The site on this head decoration protein, from Pseudomonadota, offers a binder little grease to bury. It consists mostly of loops rich in aspartate, alanine, glycine and threonine, with one valine among them. A binder must satisfy carboxylates, hydroxyls and exposed backbone while fitting closely against very small side chains.

Target sequence: MAAITADRNTPIRAAEDFEYPVDAGKKIYAGALVVVDTVDNLAKPAVTATTGRCVGVAQALADNSAGADGDVTVKVRRGCFLFKNSAAGDLVDLGDVGLDCYIVDDQTVAKTNGTNTRSVAGKVRDVDADGVWVEI

Starting binder, a 67-residue minibinder: DRAIIIALYSYFLSPYRYNKRLLNGLKRILKTNPPKGIKEKIKKIIKILLKIIDTLKEIIEILINLA

Predicted complex (target, then binder):
């Protein structure tokens, strides 16, 4: 494969809604933070792991608990979403605005990568009493 | 040391993929609605297989973090 040598008419689409095959045995609830796992290229609910590529928030229940890999897909939306904050040294605060925050689980983010145990959730845009606004 | 970690990563990735293929096959067999006795044995095997896959994933995660 080579770099292009002429102008390219690159196809375009809206950058907010995408759909991914769900891991065998997984159930992804509407509103959950979703990753595509780099080990097997399947969508999973976000967890503490280093192999997650955050892809957005599930728009509807995607229940593949009884299925094989990819029998169910999950529709995800990119955007700026509110998640639960962590505590103590992992508490996200306004000093973190513009920086990455990290996945704890499918509804919770943290300030640090947990000594290389967490994947990036997205950019911190705001923090309030209800949690952390994360742009994905 | 990097060469050893890369070799170990490959060593554990292969059984991870193999066990995922077994899991997928067993779940597809369950969808054919096999006899109850066979169905229950397959469900027990799936539970064990999920533990094996989770363990292999943890090992792979450790190796990624060392690299």

The binder's first helix meets the target at D23, A24, V39, D40 and the loop from S65 to D71. Its second helix meets the target at D37, V39, T50 and T51. All structures and effects on binding are computational calls from a predicted interface, and none is measured. Each mutant is compared with the parent sequence, the best design up to that point. Residues belong to the binder unless assigned to the target.

## Mutant 1

N24L replaces a first-helix asparagine that packs on target A68 and D69 and hydrogen-bonds to D69, backbone included. K57R replaces a second-helix lysine that forms a salt bridge with target D37 and touches target V39 and T51, but lies near the like-charged target K44. Computed binding goes down, with no reliable pose. Leucine cannot make asparagine's hydrogen bonds, and arginine keeps the positive charge, so either could contribute.

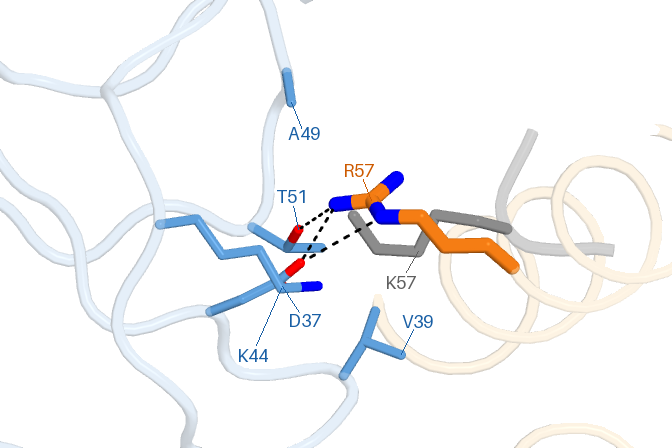
K57R beside target D37, V39, K44, A49 and T51, with the old side chain gray, the new one orange and the target's residues blue. Dashes in these pictures mark polar contacts in a single prediction; a bond that most other predictions lack is treated as absent in the text.

## Mutant 2

S10D changes a first-helix serine with no steady target contact, and K57H changes the lysine between target D37 and K44. This mutant is predicted to bind far more tightly and becomes the parent sequence. H57 hydrogen-bonds to target D37 and packs on target D37, V39 and T51, while D10 makes no contact. A shorter, largely neutral side chain plausibly satisfies the aspartate without repelling target K44, though the two substitutions are not tested separately.

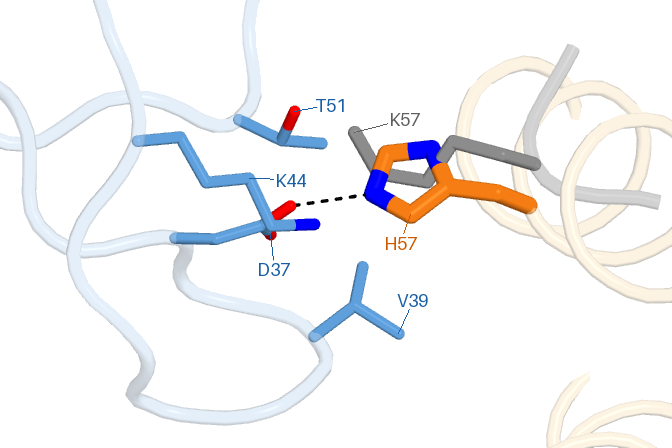
K57H with target D37, V39, K44 and T51.

## Mutant 3

L13V, Y16R and I60A all alter residues around target V39. L13 grazes it, I60 packs on it from the second helix, and Y16 covers it while hydrogen-bonding to target D40. Together they are expected to hurt badly, and no dependable pose emerges. The likely cost is lost hydrophobic cover over the valine.

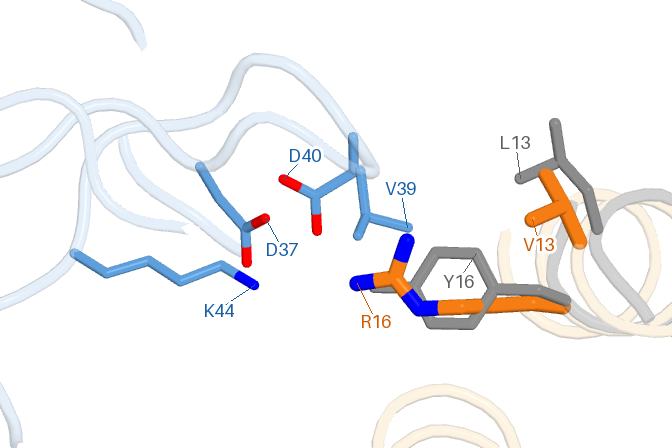
Y16R and L13V overlaid on the parent's pose, with target D37, V39, D40 and K44.

## Mutant 4

K27Y replaces a first-helix lysine that lies on target A24, G67 and A68 and hydrogen-bonds to the backbone of target S65. K41G removes a second-helix side chain with no steady contact. Computed binding drops sharply. Without a trustworthy pose, the contacts cannot say which substitution matters, although glycine generally destabilizes helices.

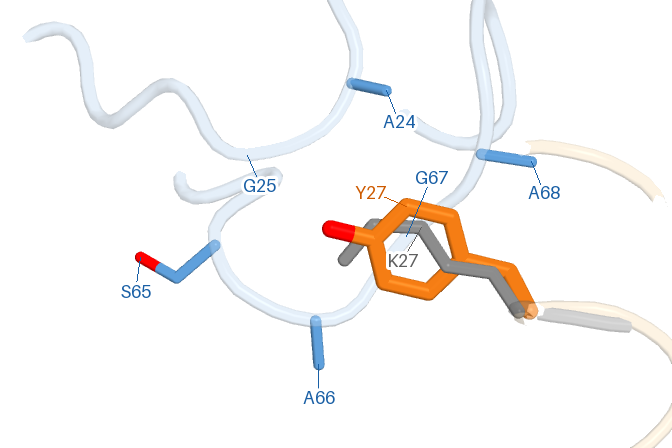
K27Y overlaid on the parent's pose, with target A24, G25 and S65 to A68.

## Mutant 5

L13P, K27D and R28M all fall in the first helix. L13 brushes target V39, K27 rests on the target's A24, G67 and A68, and R28 just reaches target A68. The prediction is much weaker binding, with no settled pose. Proline may disrupt the helix, and trading positive charges for an aspartate and a methionine probably suits this acidic surface poorly.

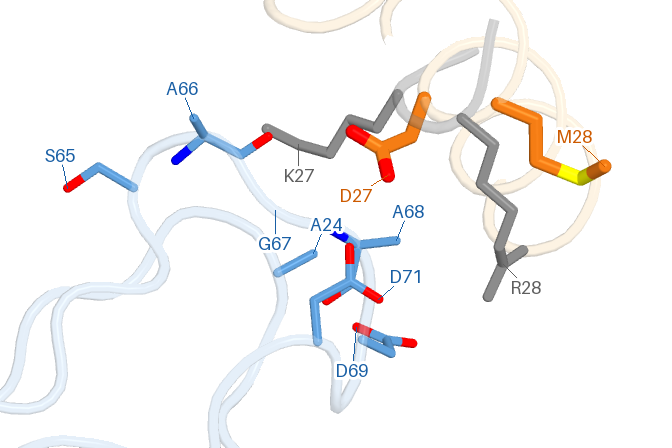
K27D and R28M overlaid on the parent's pose, with target A24, S65 to D69 and D71.

## Mutant 6

S14G and K41G put a glycine into each helix, at positions with no steady target contact. Computed binding is essentially unchanged, and the parent sequence stays. Neither glycine touches the target, though R28 now packs on target A68. K41G is tolerable here, so it seems unlikely to explain mutant 4 alone.

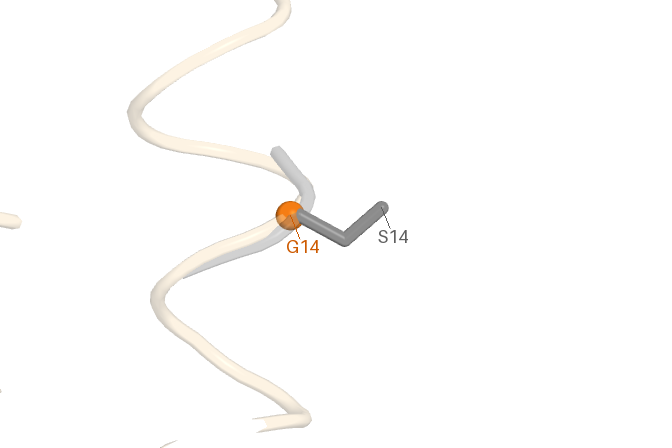
S14G, with no target residue close enough to draw.

## Mutant 7

Y11F removes a hydroxyl from a first-helix residue with no steady contact. K27Y again replaces the lysine bonded to the backbone of target S65. The pair is expected to hurt greatly, and the binder finds no convincing pose. Mutant 4 shares K27Y, which suggests that this parent sequence accommodates it poorly.

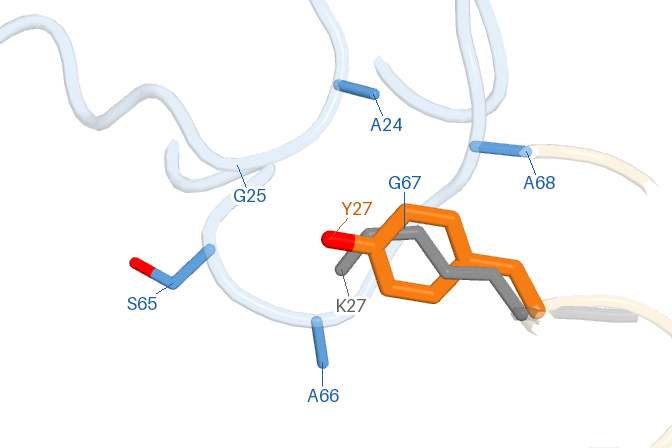
K27Y overlaid on the parent's pose, with target A24, G25 and S65 to A68.

## Mutant 8

Y11F and P15I in the first helix join K43E in the second, all at positions without steady target contact. Computed binding goes up, and all three are carried forward. The new residues do not engage the target either, so contacts do not explain the gain. Removing a proline might steady the helix just before Y16.

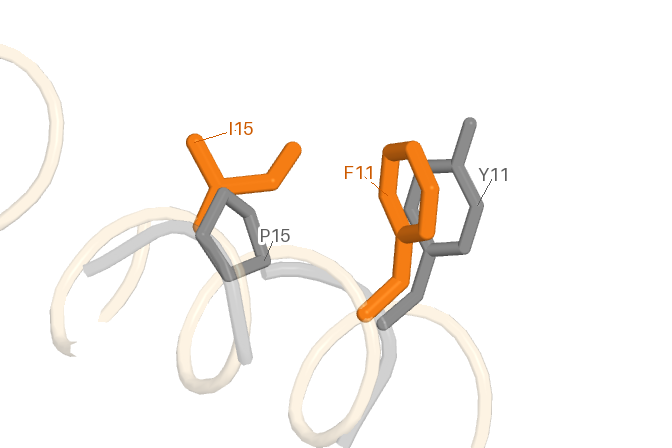
Y11F and P15I, with no target residue close enough to draw.

## Mutant 9

K20G removes a first-helix lysine that forms salt bridges with target D23, D40 and D69. I60T alters the isoleucine on target V39, and N65H replaces a second-helix asparagine that packs on and hydrogen-bonds to target T50. The mutant is predicted to bind far more weakly and has no reliable pose. Leaving the clustered aspartates without a countercharge is a likely cause, but the other substitutions may add to it.

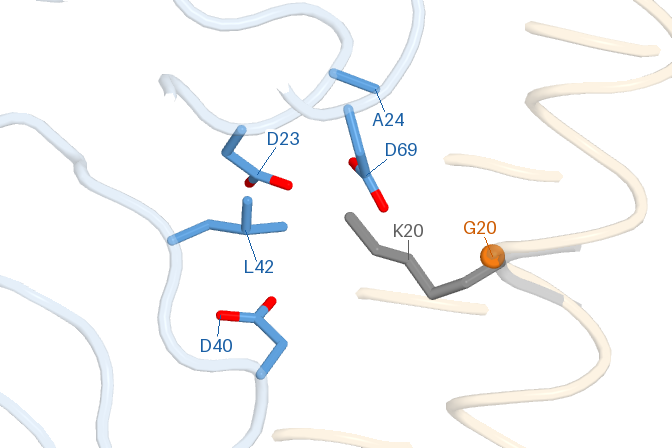
K20G overlaid on the parent's pose, with target D23, A24, D40, L42 and D69.

## Mutant 10

K27F replaces the lysine on target A24, G67 and A68, while N65D changes the asparagine bonded to target T50. Computed binding falls steeply, leaving the pose uncertain. Phenylalanine has no polar tip, and aspartate adds negative charge near an acidic target. Either might be responsible.

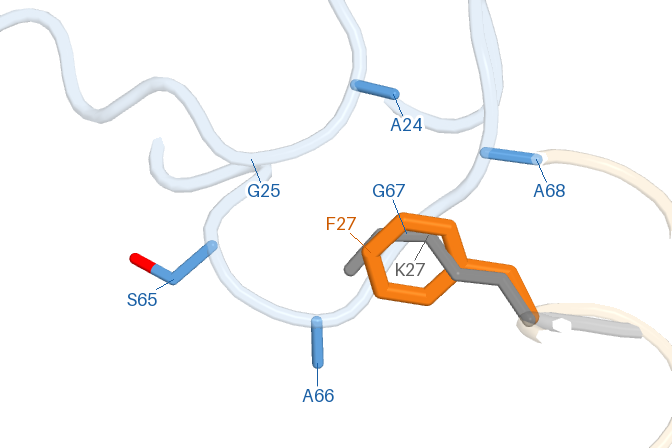
K27F overlaid on the parent's pose, with target A24, G25 and S65 to A68.

## Mutant 11

N24L and N65T replace the asparagines that hydrogen-bond to target D69 and T50, respectively. This is expected to hurt considerably. The binder shifts, with L24 packing on target A66, G67 and A68, R28 bonding to the backbone of target A66, and T65 making no steady contact. Y16 leaves target V39, and K27 loses target A24 and S65. The asparagines' hydrogen bonds probably help hold the binder in register.

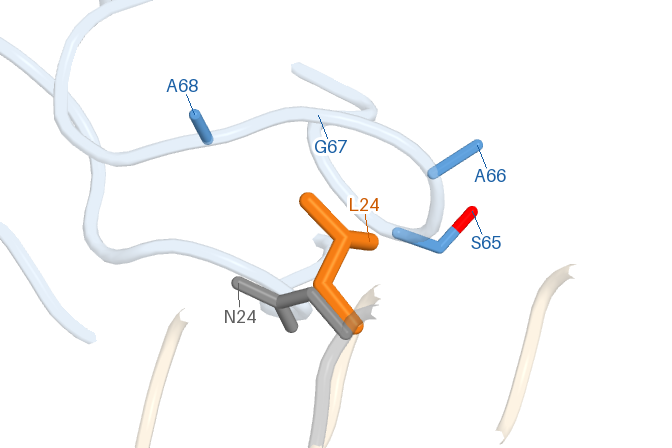
N24L, with the parent binder overlaid on the mutant's pose, beside target S65 to A68.

## Mutant 12

Y18F changes a first-helix tyrosine with no steady contact. K27Y replaces the lysine that packs on target A24, G67 and A68 and bonds to the backbone of target S65. Tighter binding is predicted, and both substitutions enter the parent sequence. F18 makes no contact. Y27 gives up the hydrogen bond but keeps the packing and adds target A66, plausibly because a flat ring fits against alanines and glycine. This design differs from mutant 7 only by P15I, Y18F and K43E, so the tyrosine's effect appears to depend on residues outside the interface.

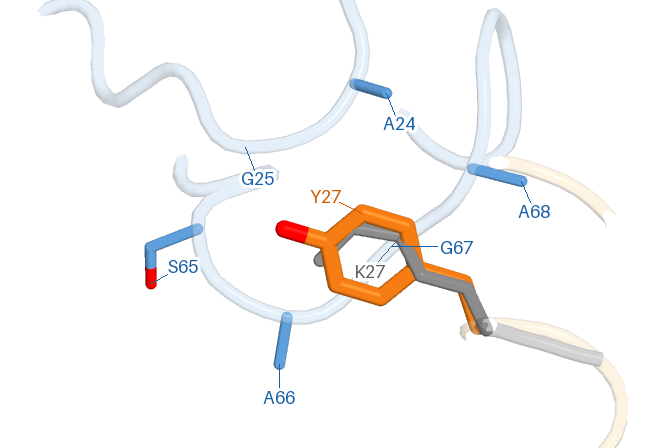
K27Y with target A24, G25 and S65 to A68.

## Mutant 13

K31R changes the first-helix lysine that forms a salt bridge with target D71. H57E changes the histidine bonded to target D37. Computed binding goes far down, and no credible pose remains. Arginine preserves the charge, whereas glutamate would face an aspartate, making H57E the likelier cause.

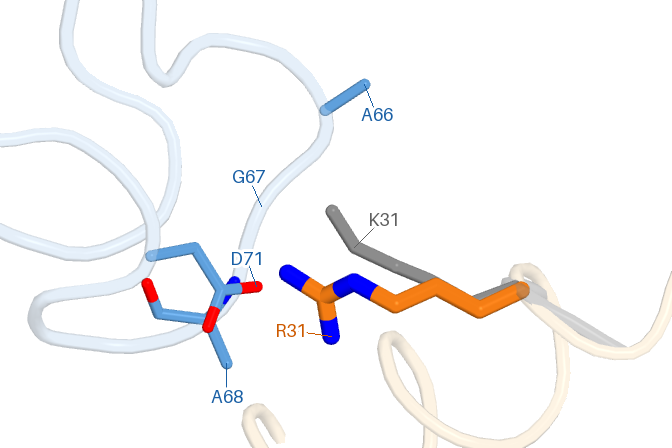
K31R overlaid on the parent's pose, with target A66, G67, A68 and D71.

## Mutant 14

K20M replaces the lysine among target D23, D40 and D69, and Y27M replaces the ring on target A24 and A66 to A68. Much weaker binding is predicted, without a dependable pose. Methionine approaches lysine's length but lacks its charge, so this result and mutant 9 both suggest that the charge matters. Losing the ring may also contribute.

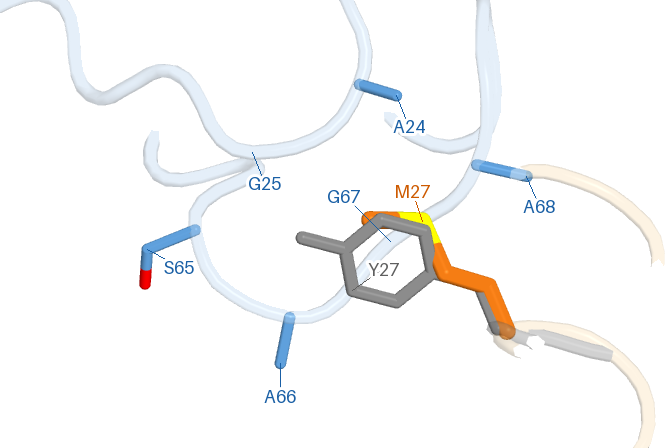
Y27M overlaid on the parent's pose, with target A24, G25 and S65 to A68.

## Mutant 15

D1S changes the N-terminal loop and Y9K the first helix, where neither old residue steadily touches the target. The pair is expected to help and is carried forward. S1 and K9 make no steady contact either. A more positive binder may suit the acidic site, but the contacts offer no explanation.

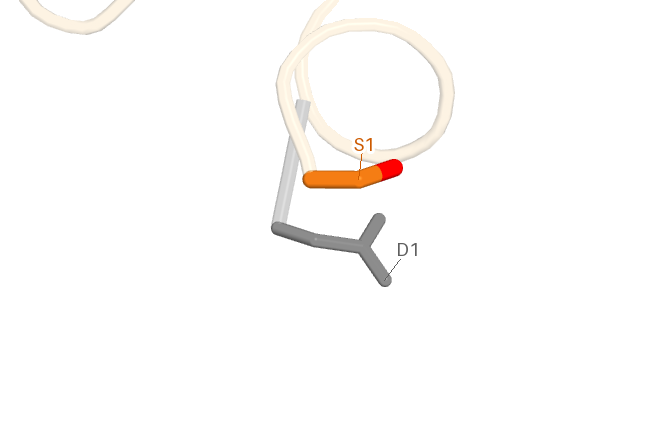
D1S, with no target residue close enough to draw.

## Mutant 16

E61D shortens a second-helix glutamate that packs on target A49 and T51 and hydrogen-bonds to target T50, backbone included. I64A trims a residue that skims target V39 and T51. Computed binding goes down. D61 keeps the hydrogen bonds but packs on target T50 instead, and A64 makes no contact. Y27 picks up target G25, while L23 loses target A24. The shorter side chains probably cover this patch less well.

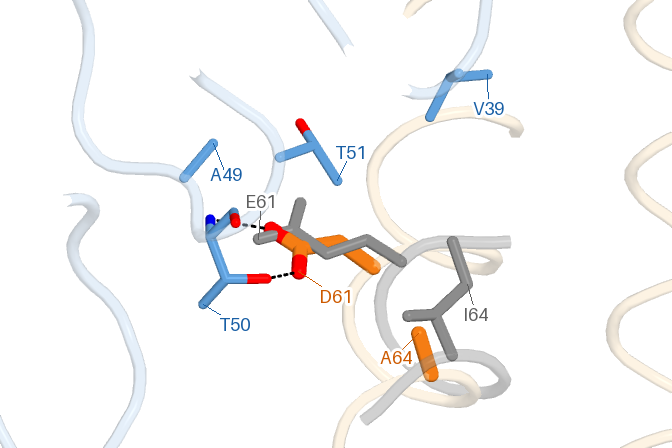
E61D and I64A with target V39, A49, T50 and T51.

## Mutant 17

E61R and N65P replace the second-helix residues that hydrogen-bond to target T50. The mutant is predicted to bind much more weakly. R61 still packs on target A49 and T51 but loses the hydrogen bonds, and P65 makes no steady contact. Packing alone seems insufficient here, and proline may also distort the helix end.

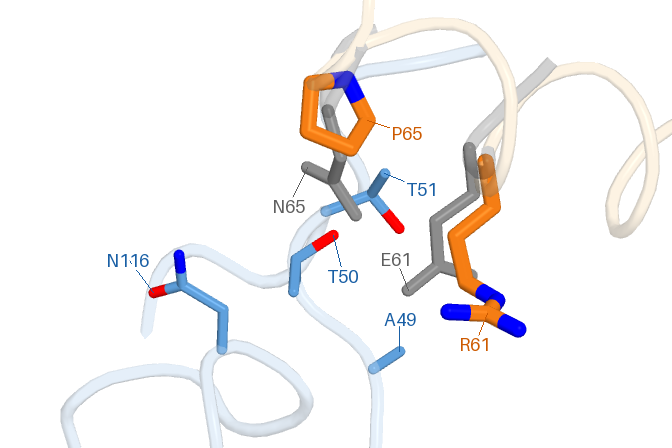
E61R and N65P with target A49, T50, T51 and N116.

## What the target wants

The best design is mutant 15, which carries D1S, Y9K, S10D, Y11F, P15I, Y18F, K27Y, K43E and K57H. Its interface is confidently modelled, and it is predicted to bind far more tightly than the starting binder.

Final sequence: SRAIIIALKDFFLSIYRFNKRLLNGLYRILKTNPPKGIKEKIEKIIKILLKIIDTLHEIIEILINLA

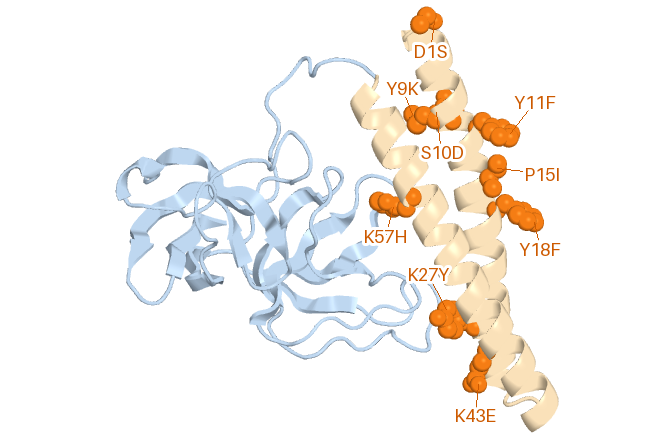
The final complex, with the target pale blue, the binder pale orange and side chains that differ from the start shown as orange spheres.

Because every mutant combines substitutions, preferences at single positions are inferences. On the first helix, the predictions favor a positive K20 among target D23, D40 and D69, a hydrogen-bonding N24 at target D69, and K31 opposite target D71. They favor hydrophobic cover of target V39 by Y16 and I60, with the tyrosine hydroxyl reaching target D40. L23 and Y27 lie on the target's alanine-rich loops, but Y27 is favored only alongside changes outside the interface.

On the second helix, the predictions favor a compact, largely neutral hydrogen-bonding residue, H57, near target D37 and K44. Target T50 calls for polar partners, supplied by the full-length E61 and by N65.

The predictions argue against removing the charge at 20, placing leucine at 24, putting an acid at 27 or 57, shrinking the side chains around target V39, and adding prolines to the helices.